The target was the ferredoxin subunit of bacterial 3-phenylpropionate/trans-cinnamate dioxygenase.

Target sequence: MSNWTEVCALDDIDDEDVMRFDHNNHTYAVYRYNDKVYATDGLCTHEHVHLSDGLVMEHVIECPKHNGRFDIRDGRALGAPVCINLKTYPAKVEGGQVLVQLG

Starting nanobody, numbered sequentially along the chain: QVQLVEYGGGSVQAGGYLRLSCVASGSTSSIYKTGWYRQAPGKERELVASILNSGSTRYADSVKGRFTISRDNAKNTVYLQMNSLKPEDTAVYYCAARLRSNLGKKYWGQGTQVTVSS

Structure prediction before any mutation:
């Protein structure tokens, strides 16, 4: 059975932005856009840089190093040079808290 | 630990200008994003402008074309140049910095008052 892990308050993430979340020796990225939240693996699949240092544009996260772009909703690589999709995780807001389902 | 101090607030007439400064001290090398926020009485705090270490900037729609955020790395200082000020810009302005770390919590300054008279 999957458990929901509490990450942070929703207000800790600016709208149209991303936050790094490290949990059990794994790095994730948690995104906010229009009061919805999303979660992916935290490292870009090409160069292993932190996506949390990148730029969020609506539902797109742009990797800071090679400008690779991914859709934060489903992890799909968006027209970058050969890129592997990001793994995504269910995410939700409950009682003002951001929760993710890991594992 | 990071400490932030805001300077440059004050009272001006509509159409005027101010420049705010946010001076950072402590473990400043871990800062990856600095932003200016404002809160008018009875309103929620809102992001006005932000700047990433990469130099990328973002502005609230209400200030685009009037405000400019910039950074001086040698002085560990982030500026907000506020031109063409309007009475609706009246607020307490806060600087906040976010660290490159797990959960990247924001560190806040104490705020500086900006008052724009009609």

All structures and binding outcomes here were computed, and none was tested in an assay.

The first candidate combined L52→S in CDR2 with L103→Y in CDR3, and its predicted binding was much weaker than the starting nanobody's. Binder L103 had rested against target V7, M19 and F21, with a backbone hydrogen bond to R20, while binder L52 only grazed target G54. The candidate could not be placed reliably, perhaps because tyrosine fitted that hydrophobic patch poorly.

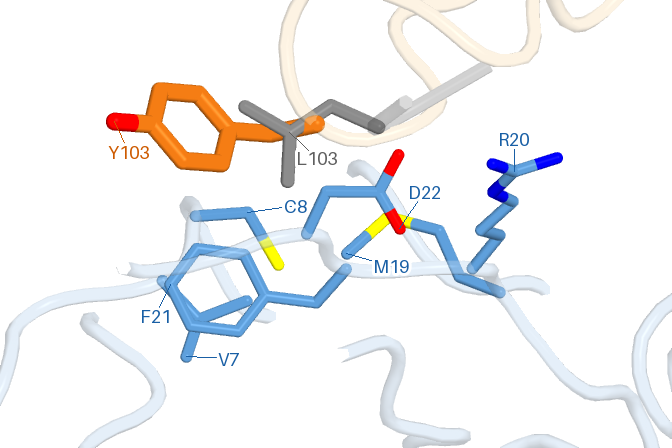
L103→Y beside target V7, M19, R20 and F21, with the old side chain gray, the new one orange and target residues blue. Here and below, any dashes link polar atoms that lie close in one sampled model; only those that persist from model to model count as bonds in the text.

R100→K with G104→L, both in CDR3, was predicted to reduce affinity sharply compared with the parent sequence. Binder R100 had formed a salt bridge with target D53, and binder G104 had brushed target M19. No dependable complex emerged. Lysine kept the charge, so its shorter reach or the leucine's bulk may have mattered.

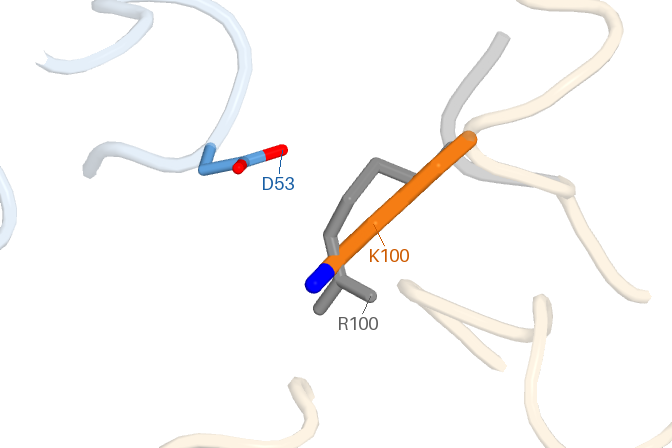
R100→K near target D53, laid onto the earlier design's pose.

Y32→R in CDR1 with R58→K in CDR2 made the binder more potent in the predictions. Where the tyrosine had hardly engaged, binder R32 formed a salt bridge with target D17, lay against D53 and hydrogen-bonded to the G54 backbone. Binder K58 kept the backbone bonds to target E16 and V56 and added a salt bridge with E16. These new charge pairs plausibly outweighed the loss of the binder's R100 salt bridge and N102 contacts. Both changes entered the parent sequence.

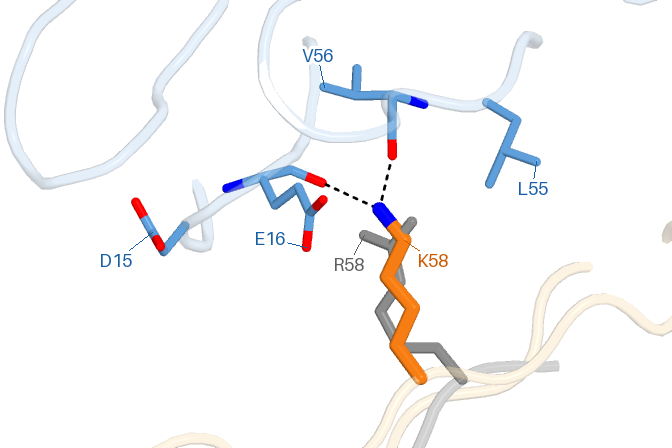
R58→K beside target E16, L55 and V56.

K33→H in CDR1 with G104→N was expected to weaken the complex greatly. Binder K33 had bridged target D14 and D17, which a shorter, mostly neutral histidine would struggle to do. The asparagine also put a polar group near target M19, and no trustworthy structure was obtained to separate the effects.

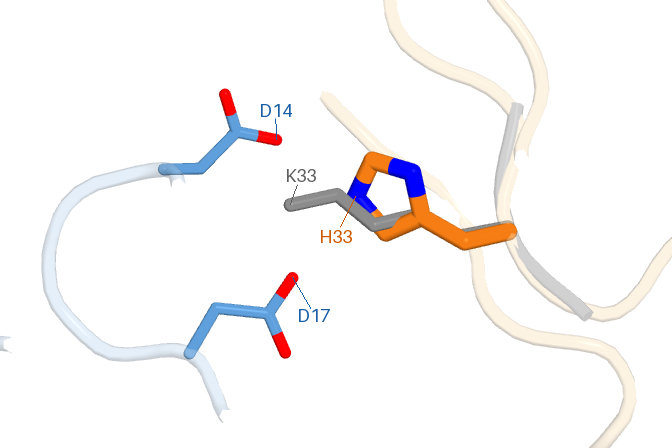
K33→H near target D14 and D17, laid onto the earlier design's pose.

Taken together, K58→A and G104→N appeared to disfavor predicted binding strongly, and left the binder's position uncertain. Alanine could supply neither the charge that paired with target E16 nor the side-chain bonds to the E16 and V56 backbone. G104→N was shared with the previous candidate, however, and could have accounted for both results.

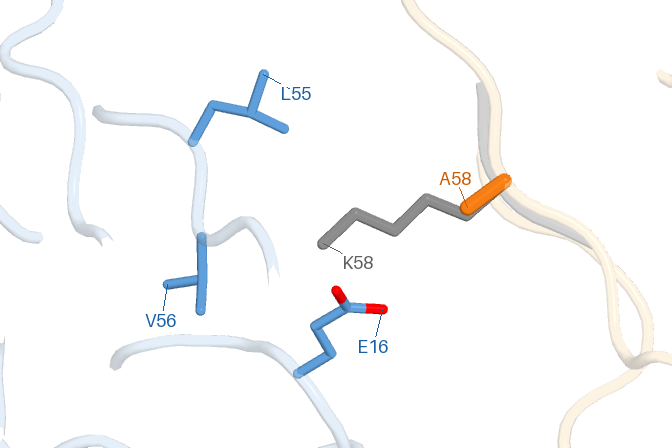
K58→A near target E16, L55 and V56, laid onto the earlier design's pose.

With K58→Q and L103→R, the binder's modelled hold on the target loosened drastically, and no reliable arrangement was found. Glutamine could donate hydrogen bonds but could not form a salt bridge with target E16. Binder L103 had lain against target R20 in the parent sequence, so an arginine there may have met repulsion.

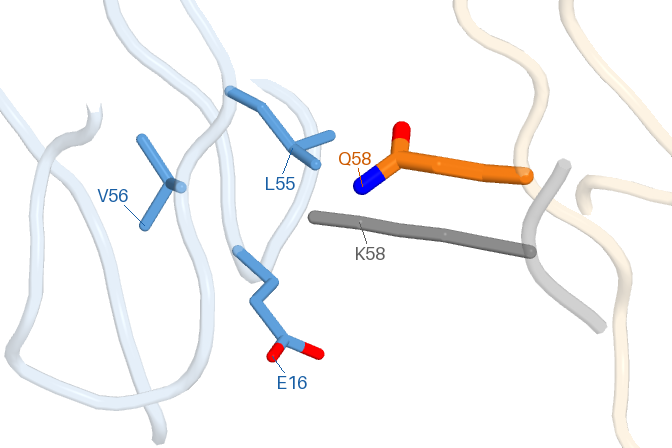
K58→Q beside target E16, L55 and V56.

Against the parent sequence, K33→N with S101→Q in CDR3 came out far weaker in predicted binding. Asparagine removed the charge between target D14 and D17, and glutamine enlarged a residue that had only skimmed target R20, H50 and D53. The modelled complex was too uncertain to show which mattered.

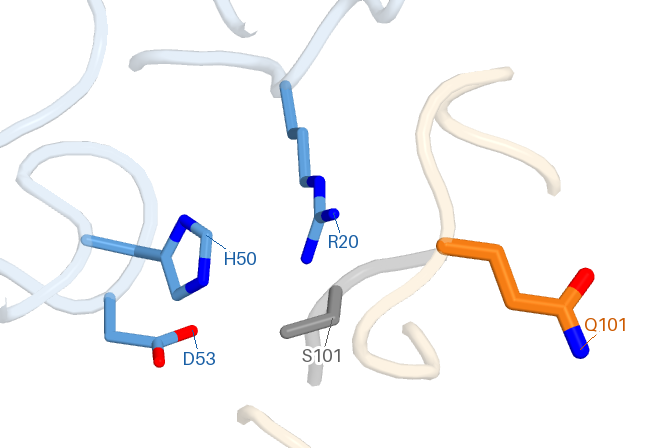
S101→Q beside target R20, H50 and D53.

K58→Y with R98→P in CDR3 was predicted to cut affinity severely, with no credible binding geometry. Binder R98 had paired with target D17 and hydrogen-bonded to the backbone of D12 and V18. Proline could do neither and may have distorted the loop's base, while tyrosine gave up the charge facing target E16.

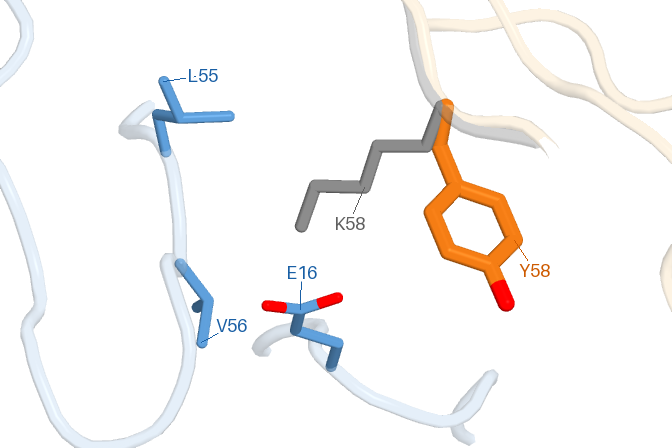
K58→Y near target E16, L55 and V56, laid onto the earlier design's pose.

K33→R with R100→N rendered the binder much less potent in the predictions, and its placement was unresolved. Arginine preserved the charge facing target D14 and D17, but its broader tip may not have fitted. Alternatively, asparagine may have been too short to maintain binder R100's contact with target D53.

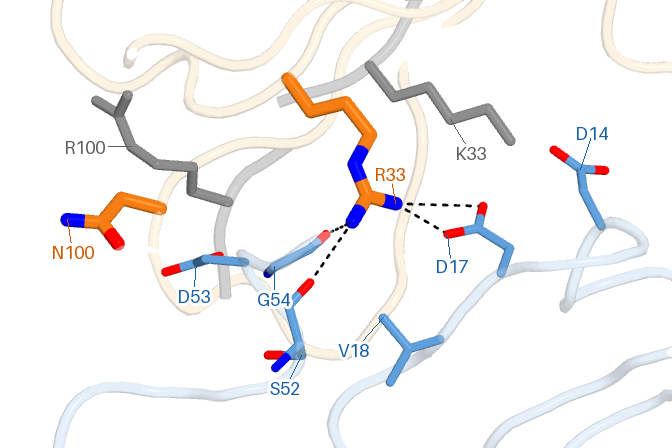
K33→R and R100→N among target D14, D17, S52, D53 and G54.

R32→M with K58→H was expected to weaken the complex. Binder M32 still touched target D53 but lost the bonds to D17 and G54. Binder H58 hydrogen-bonded to target E16 and lay against M57, without a salt bridge. The nanobody shifted, and its K33, Y37 and L47 lost contacts with target D14 despite gains around G54 and E62. The two replaced charges had probably helped fix its orientation.

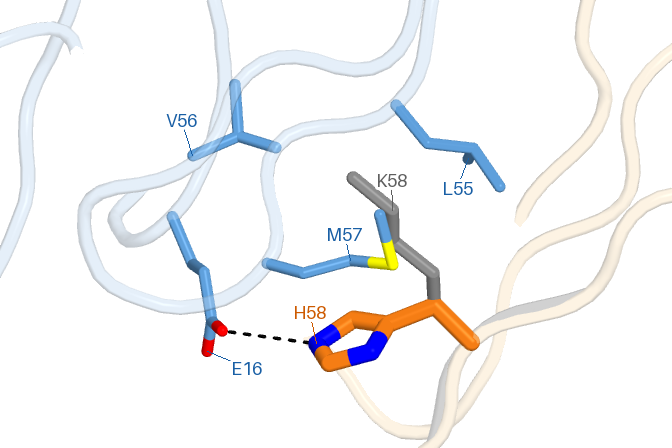
K58→H beside target E16, V56 and M57, with the old binder laid onto the new pose.

As a pair, R100→W and S101→G appeared to disfavor binding in the computed complex. Binder W100 still lay against target D53, and the G101 backbone gained a hydrogen bond to that residue. Farther away, binder K58 lost its salt bridge with target E16. That loss, or having less positive charge near an acidic surface, may have explained the decline.

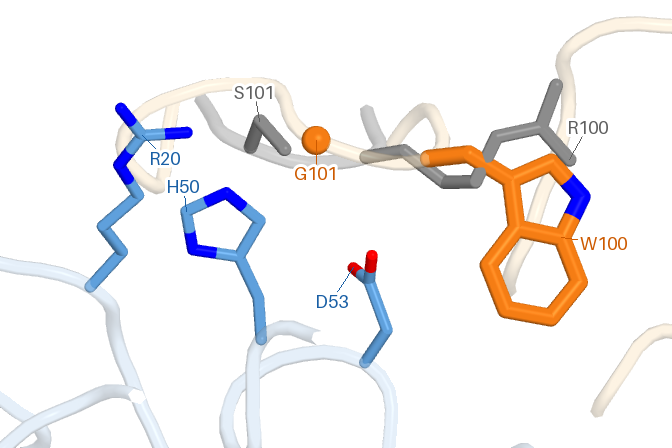
R100→W and S101→G beside target R20, H50 and D53.

With R98→K and K106→P in CDR3, the predicted hold loosened. Binder K98 kept the backbone bond to target D12 but lost the one to V18, and switched its salt bridge from D17 to D14. Binder P106 made no lasting contact where lysine had paired with target D14. The binder's R32 bond to target G54 and K58 salt bridge also disappeared, suggesting that the disturbance spread across the interface.

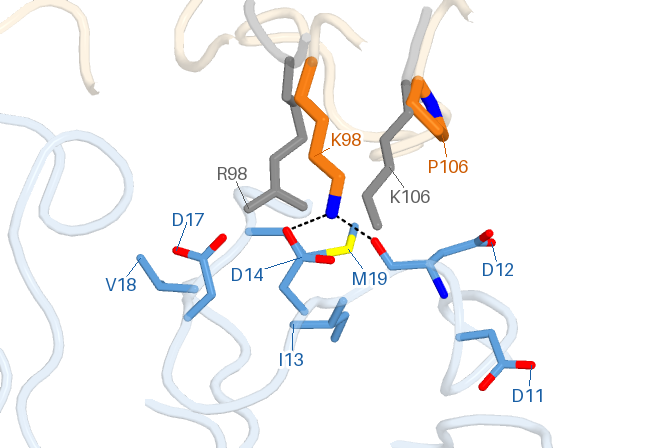
R98→K and K106→P among target D12, D14, D17 and V18.

R32→Y with S101→E was far weaker than the parent sequence in predicted binding, and gave no convincing complex. Restoring tyrosine removed the arginine that had bonded to target D17 and G54, while glutamate added negative charge near target R20 and D53. The starting nanobody had tolerated Y32, so the reversion alone was an incomplete explanation.

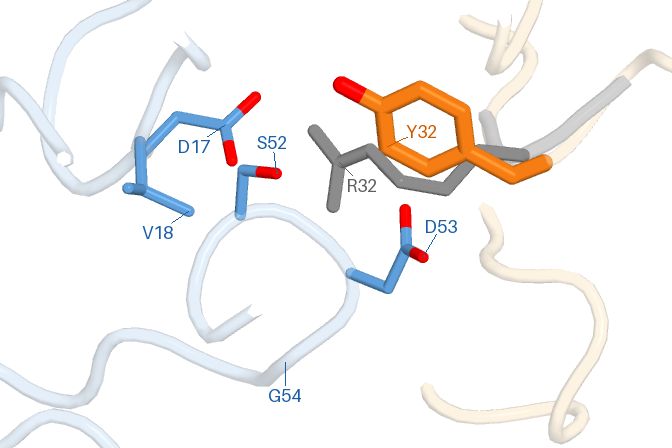
R32→Y near target D17, D53 and G54, laid onto the earlier design's pose.

G104→P with K106→R was predicted to enhance affinity over the parent sequence. Binder P104 settled against target D12 and M19, where glycine had offered almost nothing. Binder R106 kept the salt bridge with target D14 and added hydrogen bonds to the D11 and D12 backbone, consistent with arginine's extra donors. Proline may also have stiffened CDR3 in a way that leucine and asparagine could not. Both changes were carried forward.

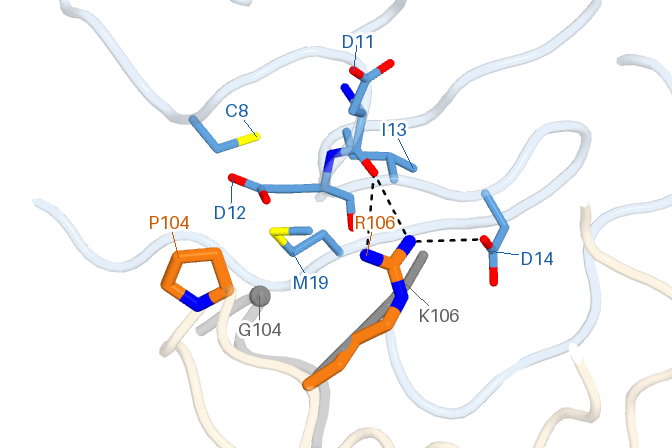
G104→P and K106→R among target D11, D12, D14 and M19.

N53→S in CDR2 with S101→E made the binder much more potent in the predictions. Direct contacts did not explain this: binder position 53 stayed clear of the target, and E101, like the serine, only grazed target R20. Nearby, binder N102 regained its bond to the target D22 backbone, and binder L103 recovered its backbone bond with target R20 and its contact with F21. CDR3 may thus have been better seated, and the result showed that E101 was not harmful in every setting. Both changes joined the parent sequence.

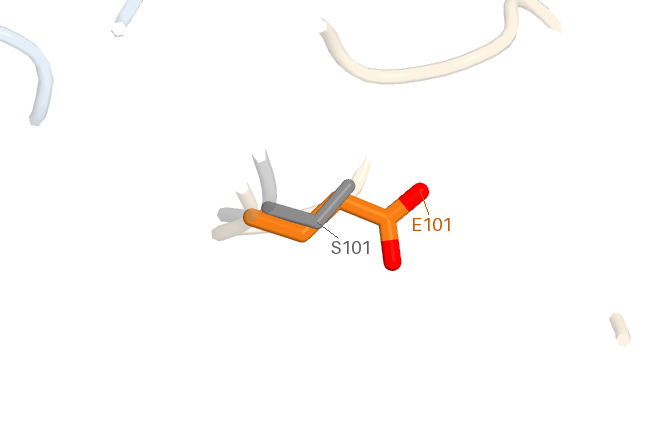
S101→E, with no target residue close enough to be drawn.

K58→Y with N102→D in CDR3 was expected to weaken the complex substantially. Neither new residue kept a steady contact: tyrosine abandoned target E16 and V56, and aspartate left target D22, whose like charge may have repelled it. The nanobody shifted, also losing contacts with target D53 and L55.

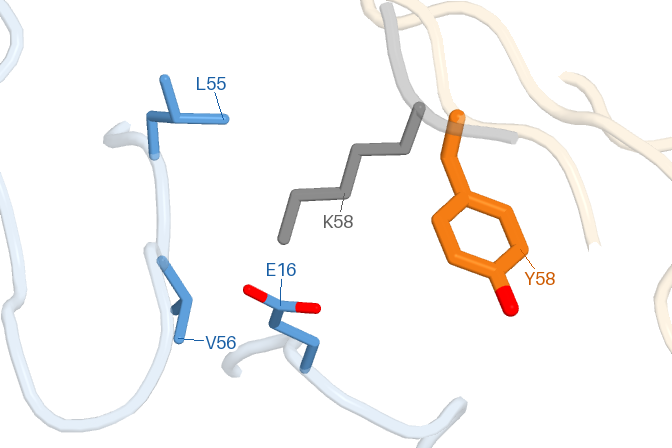
K58→Y beside target E16, L55 and V56.

In combination, K33→D and S56→F in CDR2 appeared to disfavor predicted binding. Binder F56 touched target L55 as the serine had, but binder D33 lost the salt bridges with target D14 and D17, as expected of a charge reversal. The binder's Y37 and L47 also lost close contact with target D14. Binder R98 paired with both aspartates instead, which may have limited the damage.

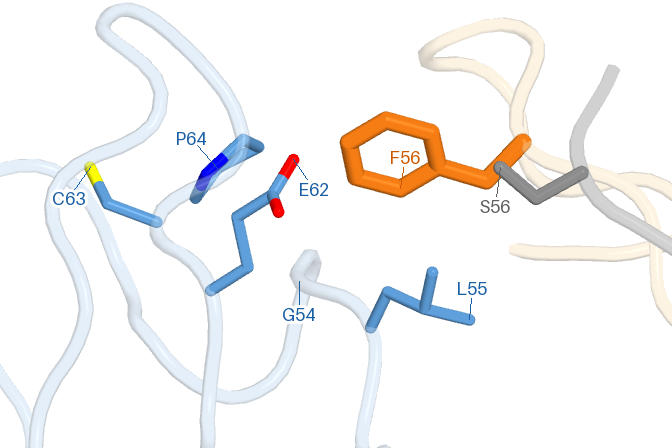
S56→F beside target G54, L55, E62 and P64.

The best design carried Y32→R, N53→S, R58→K, S101→E, G104→P and K106→R. It had a confidently modelled interface and was predicted to bind far better than the starting nanobody.

Final sequence: QVQLVEYGGGSVQAGGYLRLSCVASGSTSSIRKTGWYRQAPGKERELVASILSSGSTKYADSVKGRFTISRDNAKNTVYLQMNSLKPEDTAVYYCAARLRENLPKRYWGQGTQVTVSS

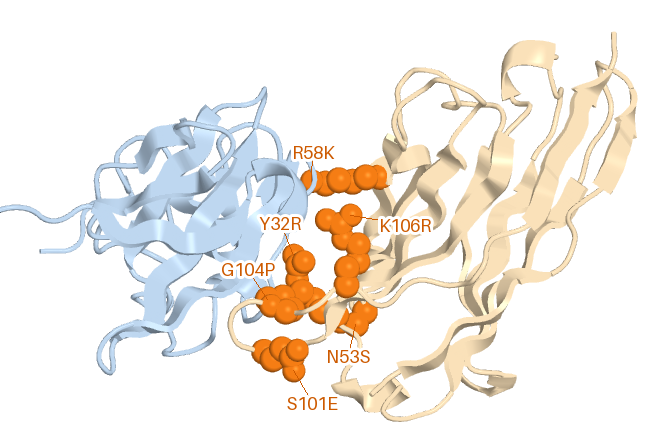
The final complex, with the target pale blue, the binder pale orange and side chains that differ from the start as orange spheres.

Overall, the predictions favored long, positively charged side chains facing the target's D14, E16 and D17. On the binder, R32 paired with D17, K33 with D14 and D17, K58 with E16, and R106 with D14. R32, K58, R98 and R106 also reached the target's backbone, and the binder's framework residues Y37 and L47 lay against target D14.

Beyond that acidic stretch, the predictions favored compact hydrophobic residues in CDR3, with binder L103 against target V7 and F21 and binder P104 against target M19. They also favored a neutral hydrogen-bonding residue at binder position 102 beside target D22, and arginine at 100 against target D53. The binder's L52 and S56 covered target L55, and its S53 and E101 seemed to help indirectly, one or both.

Candidates fared worse when they removed positive charge at binder position 32, 33, 58, 98, 100 or 106, replaced L103 with tyrosine or arginine, or put leucine or asparagine at 104. Lysine and arginine were not reliably interchangeable either. Every candidate carried two changes, so these preferences remained inferences about pairs, with no single residue tested alone.